# Mutating a helical minibinder against a PadR family regulator

The target was a PadR family transcriptional regulator from Halosegnis longus, or possibly one domain of it. Its binding site was mostly helical, with both nonpolar and charged side chains.

Target sequence: MTAPADTELTRFQLHLLATVADTPAKGTAIQTQLETQYGSLGHARIYQNLDSLVEAGYVEKRPLDGRTNQYRLTDAGHEILAQEASFLIRYTTLEHPSEATRDDAADS

Starting minibinder, 70 residues: SPEERRRKKARLRRLLAELEALMAERRRVRAAEAASGGEEAARLGAKRERVGRSVDKVLTPIFKGLKELQ

The two are predicted to dock like this:
């Protein structure tokens, strides 16, 4: 099991995962929340990407009431989202040397 | 403001530490679950799910904070 078997997440897919973590819910609720960030999105784009995340093993899709599905993170989804969050925070908080030296109480 | 950005970055670093601790806890519970059976495995599975919900509660403010720094 090596890096070539890994599927690299697009920025849109990362935000979609974070939205599922925040609101494990039916797809319409996820769409609504994501659209506050991206503006109008096509129904097909959101569900194509949710299905891709399900196929990759990051999201679990469960029937809710015969017409709708509920989405929630799998174990692998938690791991990849946590890894991406860690990378982004470290990159963002360490990439600005002058700001970092000013803000660091120990200056270390 | 620069002061506001510093506070937001400091908060994100604290949330990251909490996230890492929760993920480590979740991994430990998963390992214990895999090494057990019967009722103990069911109990540990429920614990894994509870810790997972705690992870999600930390992830939410992390991604909101990252967005605010853009």
């Amino acid at each position: 099991m090596t890096a070539p078997a890994d599927t690299e997440l697009t920025r849109f897919q990362l935000h979609l995962l974070a939205t599922v973590a925040d609101t494990p819910a039916k797809g319409t609720a996820i769409q609504t929340q994501l659209e506050t960030q991206y503006g109008s999105l096509g129904h097909a784009r959101i569900y194509q990407n949710l299905d891709s995340l399900v196929e990759a093993g990051y999201v679990e899709k469960r029937p809710l009431d015969g017409r709708t599905n509920q989405y929630r993170l799998t174990d692998a989804g938690h791991e990849i989202l946590a890894q991406e969050a860690s990378f982004l925070i470290r990159y963002t908080t360490l990439e600005h040397p002058s700001e970092a030296t000013r803000d660091d109480a120990a200056d270390s | 403001s620069p002061e506001e950005r510093r506070r937001k970055k400091a908060r994100l670093r604290r949330l990251l530490a909490e996230l890492e601790a929760l993920m480590a806890e979740r991994r430990r519970v998963r390992a214990a679950e895999a090494a057990s059976g019967g009722e103990e495995a069911a109990r540990l599975g429920a614990k894994r799910e509870r810790v997972g919900r705690s992870v999600d509660k930390v992830l939410t403010p992390i991604f909101k904070g990252l967005k605010e720094l853009q």

The binder's two helices lay against the target's helical stretch from D75 to T93, and binder helix 2 also reached target L14, A18 and D22. All structures and binding effects here came from computation, with nothing measured. Each round tested a mutation on the best design so far, called the parent.

## Round 1: L59K

L59K sharply reduced predicted binding and was discarded. In the parent, L59 on helix 2 rested against target L81, whereas the lysine variant could not be placed reliably on the target. The likely cause was the cost of burying a charge against a nonpolar surface.

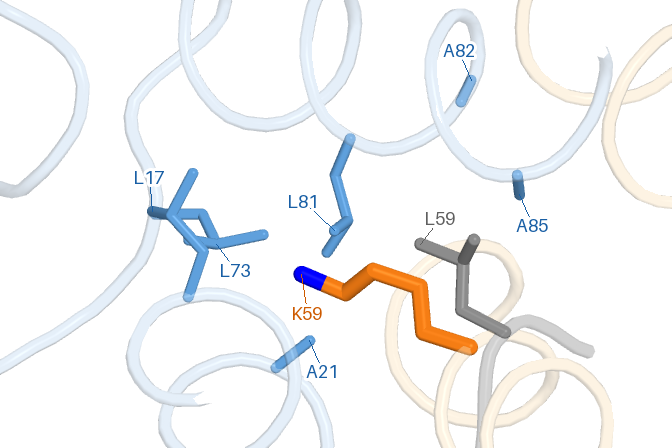
L59K laid onto the parent's pose, with the old side chain gray, the new one orange and target residues, including A21, L81 and A85, blue. Dashes in these pictures mark polar contacts in a single prediction; some don't hold up in repeat predictions, and the text doesn't count them.

## Round 2: R26L

R26L improved predicted binding. The arginine, on helix 1, had lain against target D75 and formed a salt bridge with it; the leucine packed against target H78 instead. An exposed salt bridge often earns little because water competes for both charges, so covering the histidine ring may have been the better trade. This variant became the parent.

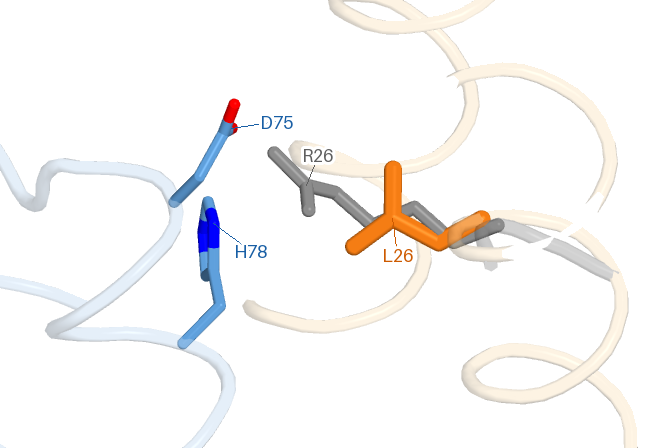
R26L with target D75 and H78.

## Round 3: A24S

With A24S, predicted binding was essentially unchanged. Neither alanine nor serine at this helix 1 position kept a contact with the target, which probably explained the tolerance. A salt bridge appeared elsewhere, between binder E49 and target R62, without evident benefit. The parent kept A24.

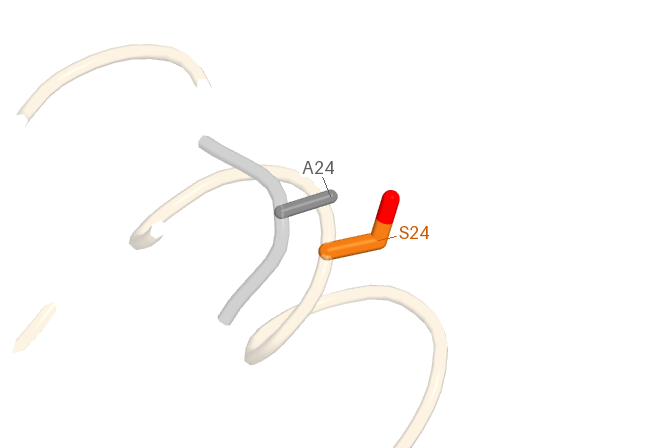
A24S, with no target residue near enough to draw.

## Round 4: G52Y

G52Y was expected to hurt binding severely. The glycine, on helix 2, had only grazed target H78, while the tyrosine packed against that residue and hydrogen-bonded to target D75. These added contacts did not explain the loss. Possibly the absence of a side chain had allowed a close approach that a bulky ring disturbed. Glycine stayed.

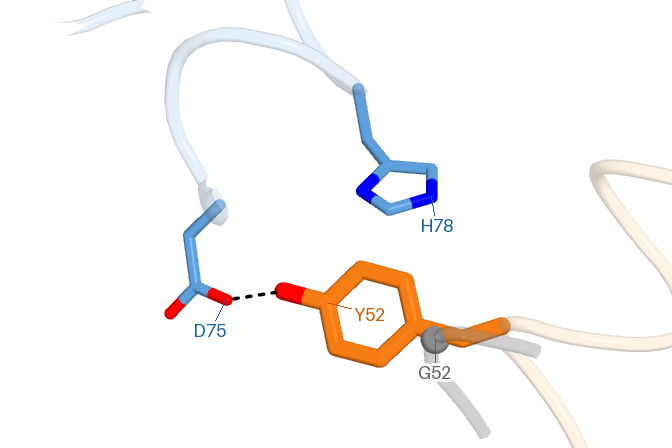
G52Y beside target D75 and H78.

## Round 5: P2A

P2A left predicted binding about where it was and was not adopted. This position, at the start of helix 1, had no persistent target contact with either residue. The backbone of binder G52 gained a hydrogen bond to target H78, far from the mutation and with no apparent advantage.

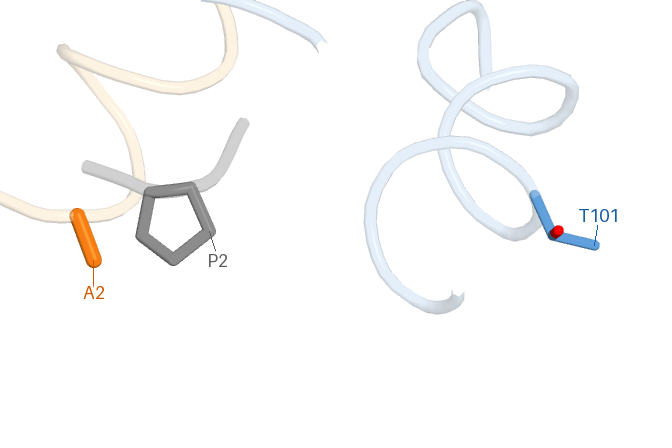
P2A with target T101.

## Round 6: P2T

P2T made no appreciable difference to predicted binding. Threonine, like proline and alanine, found no lasting partner on the target. Similar results from three different side chains suggested that this end position contributed little, and the parent retained proline.

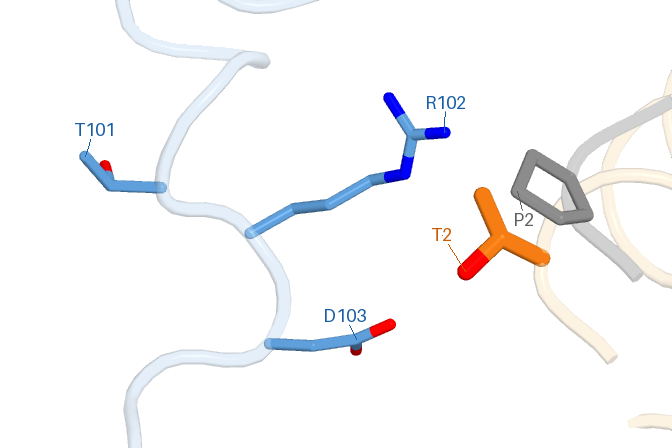
P2T with target T101, R102 and D103.

## Round 7: L16Q

Predicted binding held steady with L16Q. On helix 1, the leucine had touched target S86, I89 and R90; glutamine kept only I89, and the hydrogen bond from binder G52 to target H78 appeared again. The partly polar surroundings may have accommodated the amide while glutamine's methylene groups preserved some packing. The mutation was not carried forward.

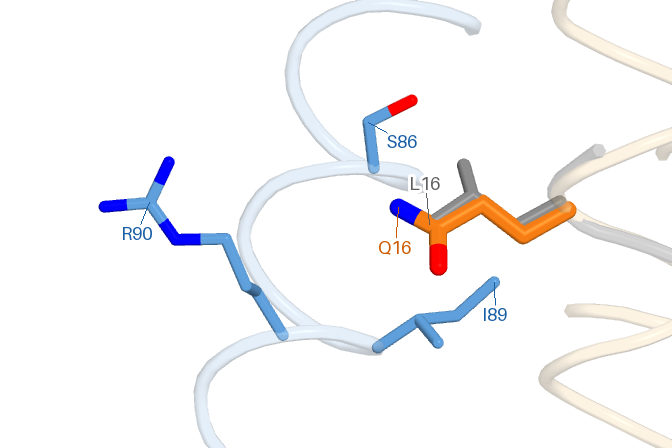
L16Q among target S86, I89 and R90.

## Round 8: R27K

R27K reduced predicted binding. The helix 1 arginine had formed a salt bridge with target E79, but lysine made no stable target contact despite having the same charge. Arginine's longer reach and its ability to donate paired hydrogen bonds to a carboxylate probably mattered here. R27 was retained.

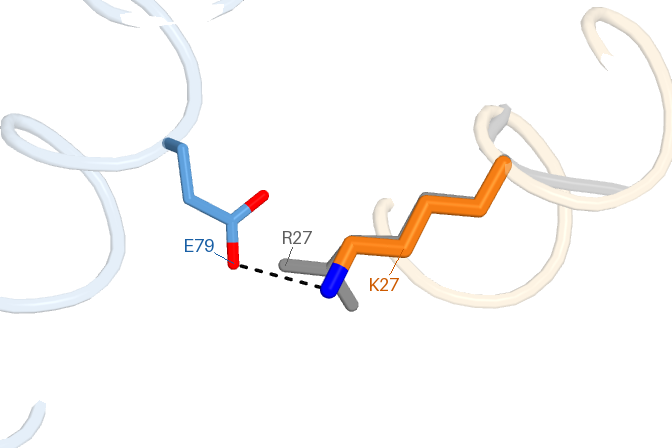
R27K with target E79, the parent binder laid onto the new pose.

## Round 9: R30L

After R30L, predicted binding was about the same, so the parent stood. Leucine preserved this helix 1 position's packing against target D75 but lost its salt bridge to target E79. Elsewhere, binder G52 gained its backbone hydrogen bond to target H78, and binder R53 came near the like-charged target R72. The lost bridge may have been dispensable because binder R27 also paired with E79.

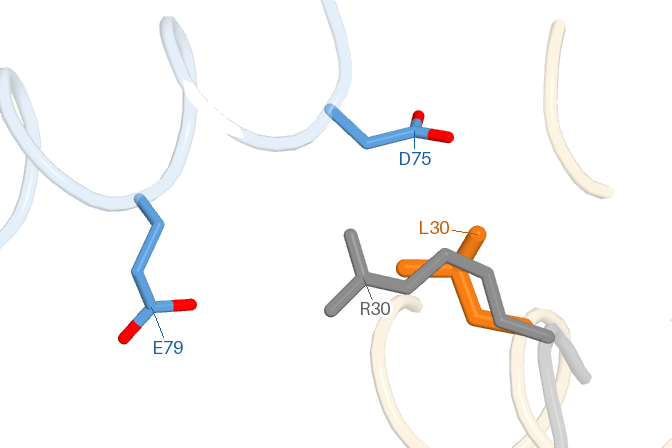
R30L beside target D75 and E79.

## Round 10: L12I

L12I caused a large drop in predicted binding and was rejected. The helix 1 leucine had sat against target I89; with isoleucine, no dependable binding arrangement emerged. The two residues are the same size, but isoleucine branches next to the backbone and suits helices less well, so it may have upset the local fit.

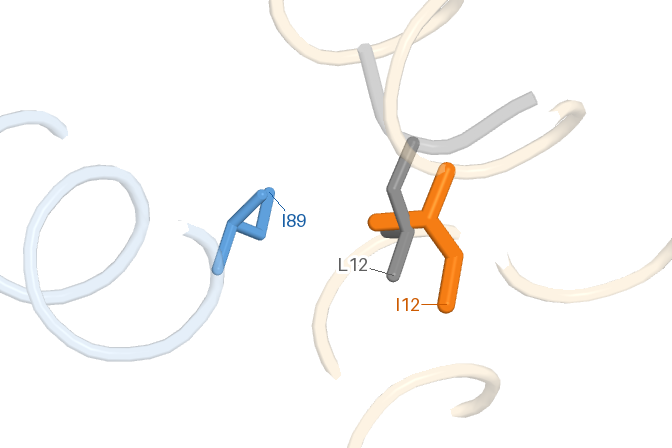
L12I with target I89.

## Round 11: L19P

For L19P, predicted binding was greatly reduced. The leucine had covered target A82, and the proline variant had no trustworthy pose. Proline lacks the backbone hydrogen needed for helical hydrogen bonding, so it probably distorted the middle of helix 1 as well as removing a nonpolar contact. The parent kept L19.

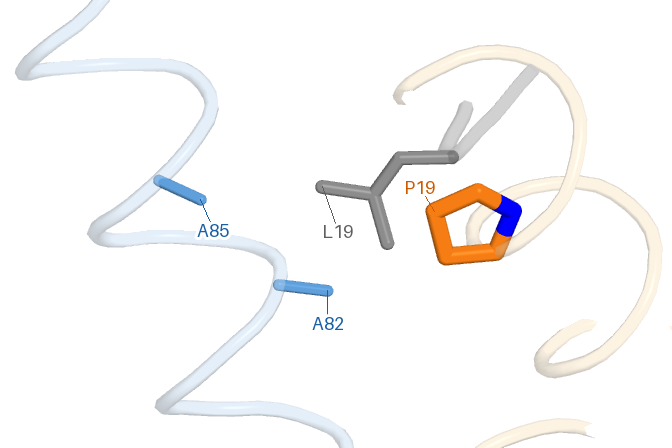
L19P with target A82 and A85.

## Round 12: K67L

K67L was neutral for predicted binding. The lysine on helix 2 had just brushed target Q37, whereas leucine settled against target H15. This new contact, perhaps too peripheral to matter, brought no clear gain, and the mutation was left behind.

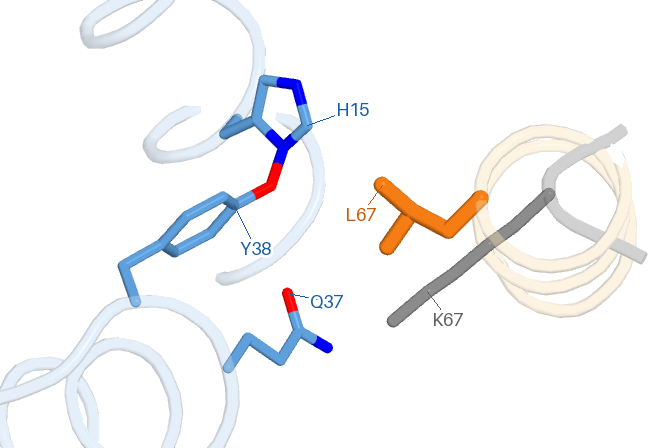
K67L with target H15, Q37 and Y38.

## Round 13: P61K

P61K was expected to help binding. Neither residue made a sustained target contact, but the interface shifted elsewhere: binder E49 gained a salt bridge to target R72, binder I62 gained packing against target A85, and binder T60 lost its hydrogen bond to target D22. Removing a proline from within helix 2 plausibly let the helix sit more favorably. The parent now carried R26L/P61K.

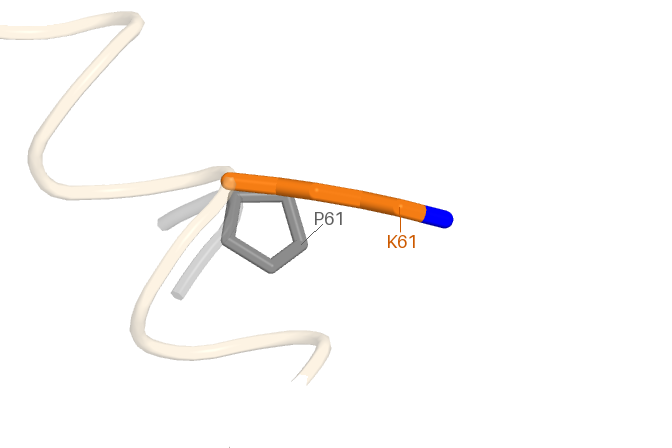
P61K, with no target residue close enough to show.

## Round 14: E3A

E3A had no clear effect on predicted binding and was not kept. Near the start of helix 1, neither glutamate nor alanine engaged the target consistently. Packing between binder L69 and target T92 disappeared, suggesting that this contact was not essential.

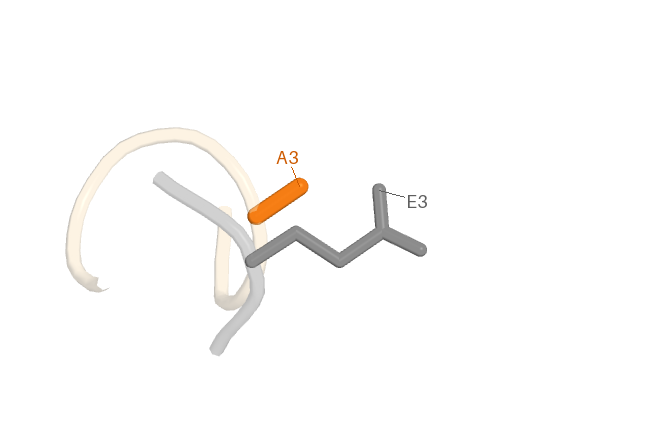
E3A, with the parent binder laid onto the new pose and no target residue within drawing range.

## Round 15: L66V

L66V lowered predicted binding. The helix 2 leucine had packed against target L88 and I89, while the shorter valine only skimmed those residues and target T92. Binder F63 also lost its contact with target L14. This nonpolar patch appeared to need leucine's reach, and L66 remained.

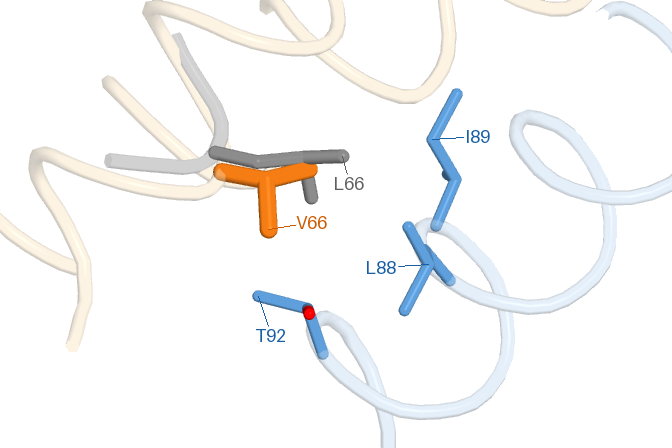
L66V with target L88, I89 and T92.

## Round 16: L59A

Predicted binding fell steeply with L59A, which was discarded. Alanine still touched target L81, but binder L12 lost its packing against target I89, as did binder V55 against target H78. Taken with the lysine result, this suggested that position 59 needed both bulk and nonpolar character to seat the wider interface.

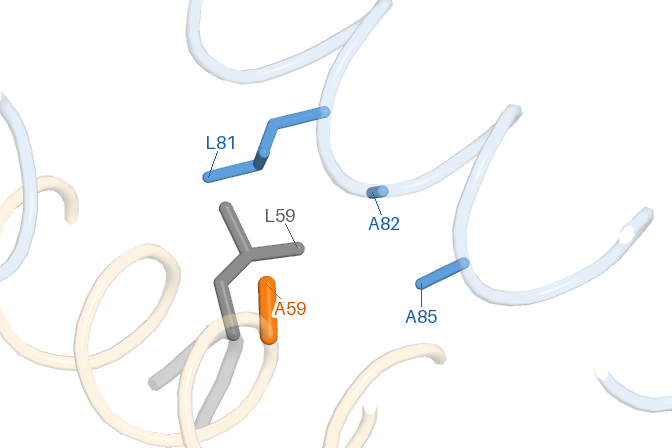
L59A with target L81, A82 and A85.

## Round 17: R27L

R27L was predicted to hurt binding badly. Leucine could not replace the salt bridge to target E79 and found no other steady partner. Binder L26 and V55 also lost their packing against target H78, and the bridge from binder E49 to target R72 broke. Both substitutions at position 27 thus pointed to arginine as an anchor, and it stayed.

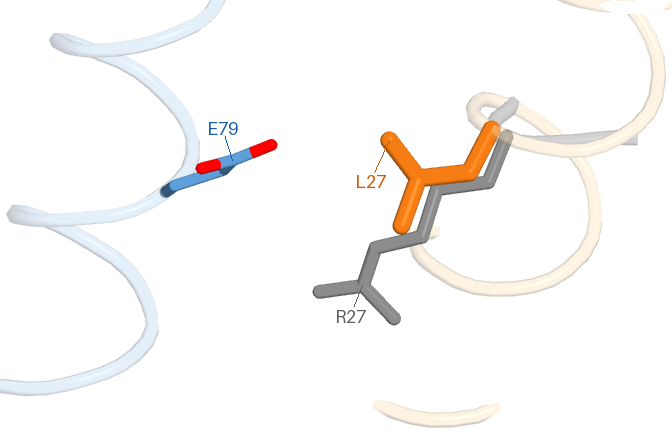
R27L with target E79, the parent binder overlaid on the new pose.

## Round 18: E20F

E20F strongly reduced predicted binding and was rejected. In the parent, this helix 1 glutamate had only lightly touched target R90. Phenylalanine packed against target S86, while binder I62 lost contact with target A85. The contacts did not readily explain so large a loss, though the ring may have shifted the binder or removed a useful charge attraction.

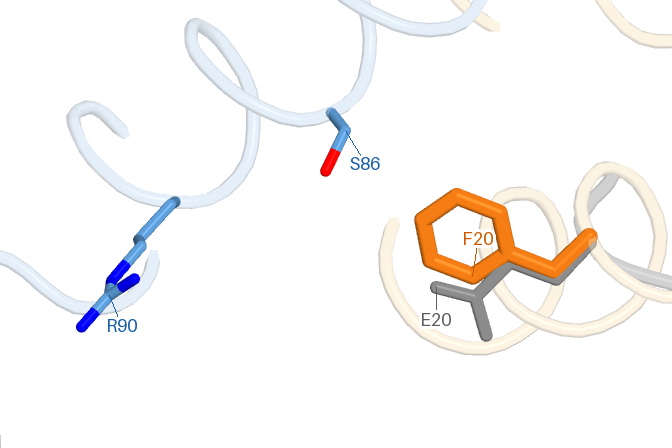
E20F with target S86 and R90.

## The resulting design

The best design was R26L/P61K, with better predicted binding than the start and a confidently modelled interface.

Final sequence: SPEERRRKKARLRRLLAELEALMAELRRVRAAEAASGGEEAARLGAKRERVGRSVDKVLTKIFKGLKELQ

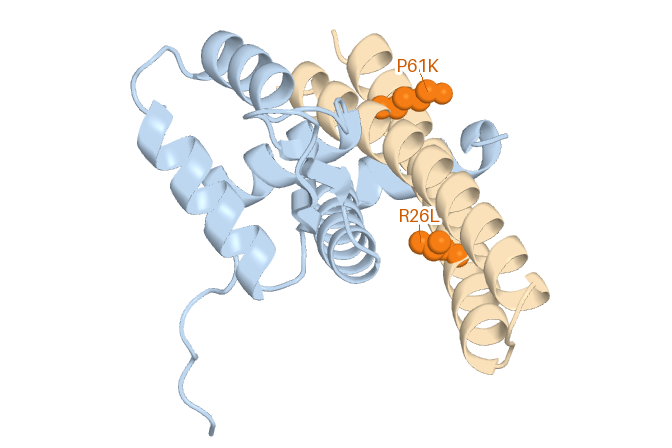
The whole final complex, with the target pale blue, the binder pale orange and the R26L/P61K side chains as orange spheres.

## What this target wants from a binder

The predictions favored well-fitting nonpolar side chains along the target helix: binder L59 against target L81, L12 against I89, and L66 against L88 and I89. Leucine outperformed every replacement tried at those positions. Binder L19 covered target A82, although proline was too disruptive a test to define its side-chain needs. Binder M23, I62 and F63 also lined the modelled interface but were never varied.

Toward the acidic end of that helix, the predictions favored arginine at binder position 27 to pair with target E79, and leucine over arginine at 26, against target H78. Glycine was preferred to tyrosine at binder position 52, and glutamate to phenylalanine at 20. Binder positions 2, 3, 16, 24, 30 and 67 tolerated the mutations tried.

The computed results argued against charging or shrinking the key leucines, moving their branch point toward the backbone, or adding aromatic bulk at binder positions 20 and 52, even where it made new contacts. They also favored helix interiors free of proline, including at binder position 61, which had no steady contact with the target.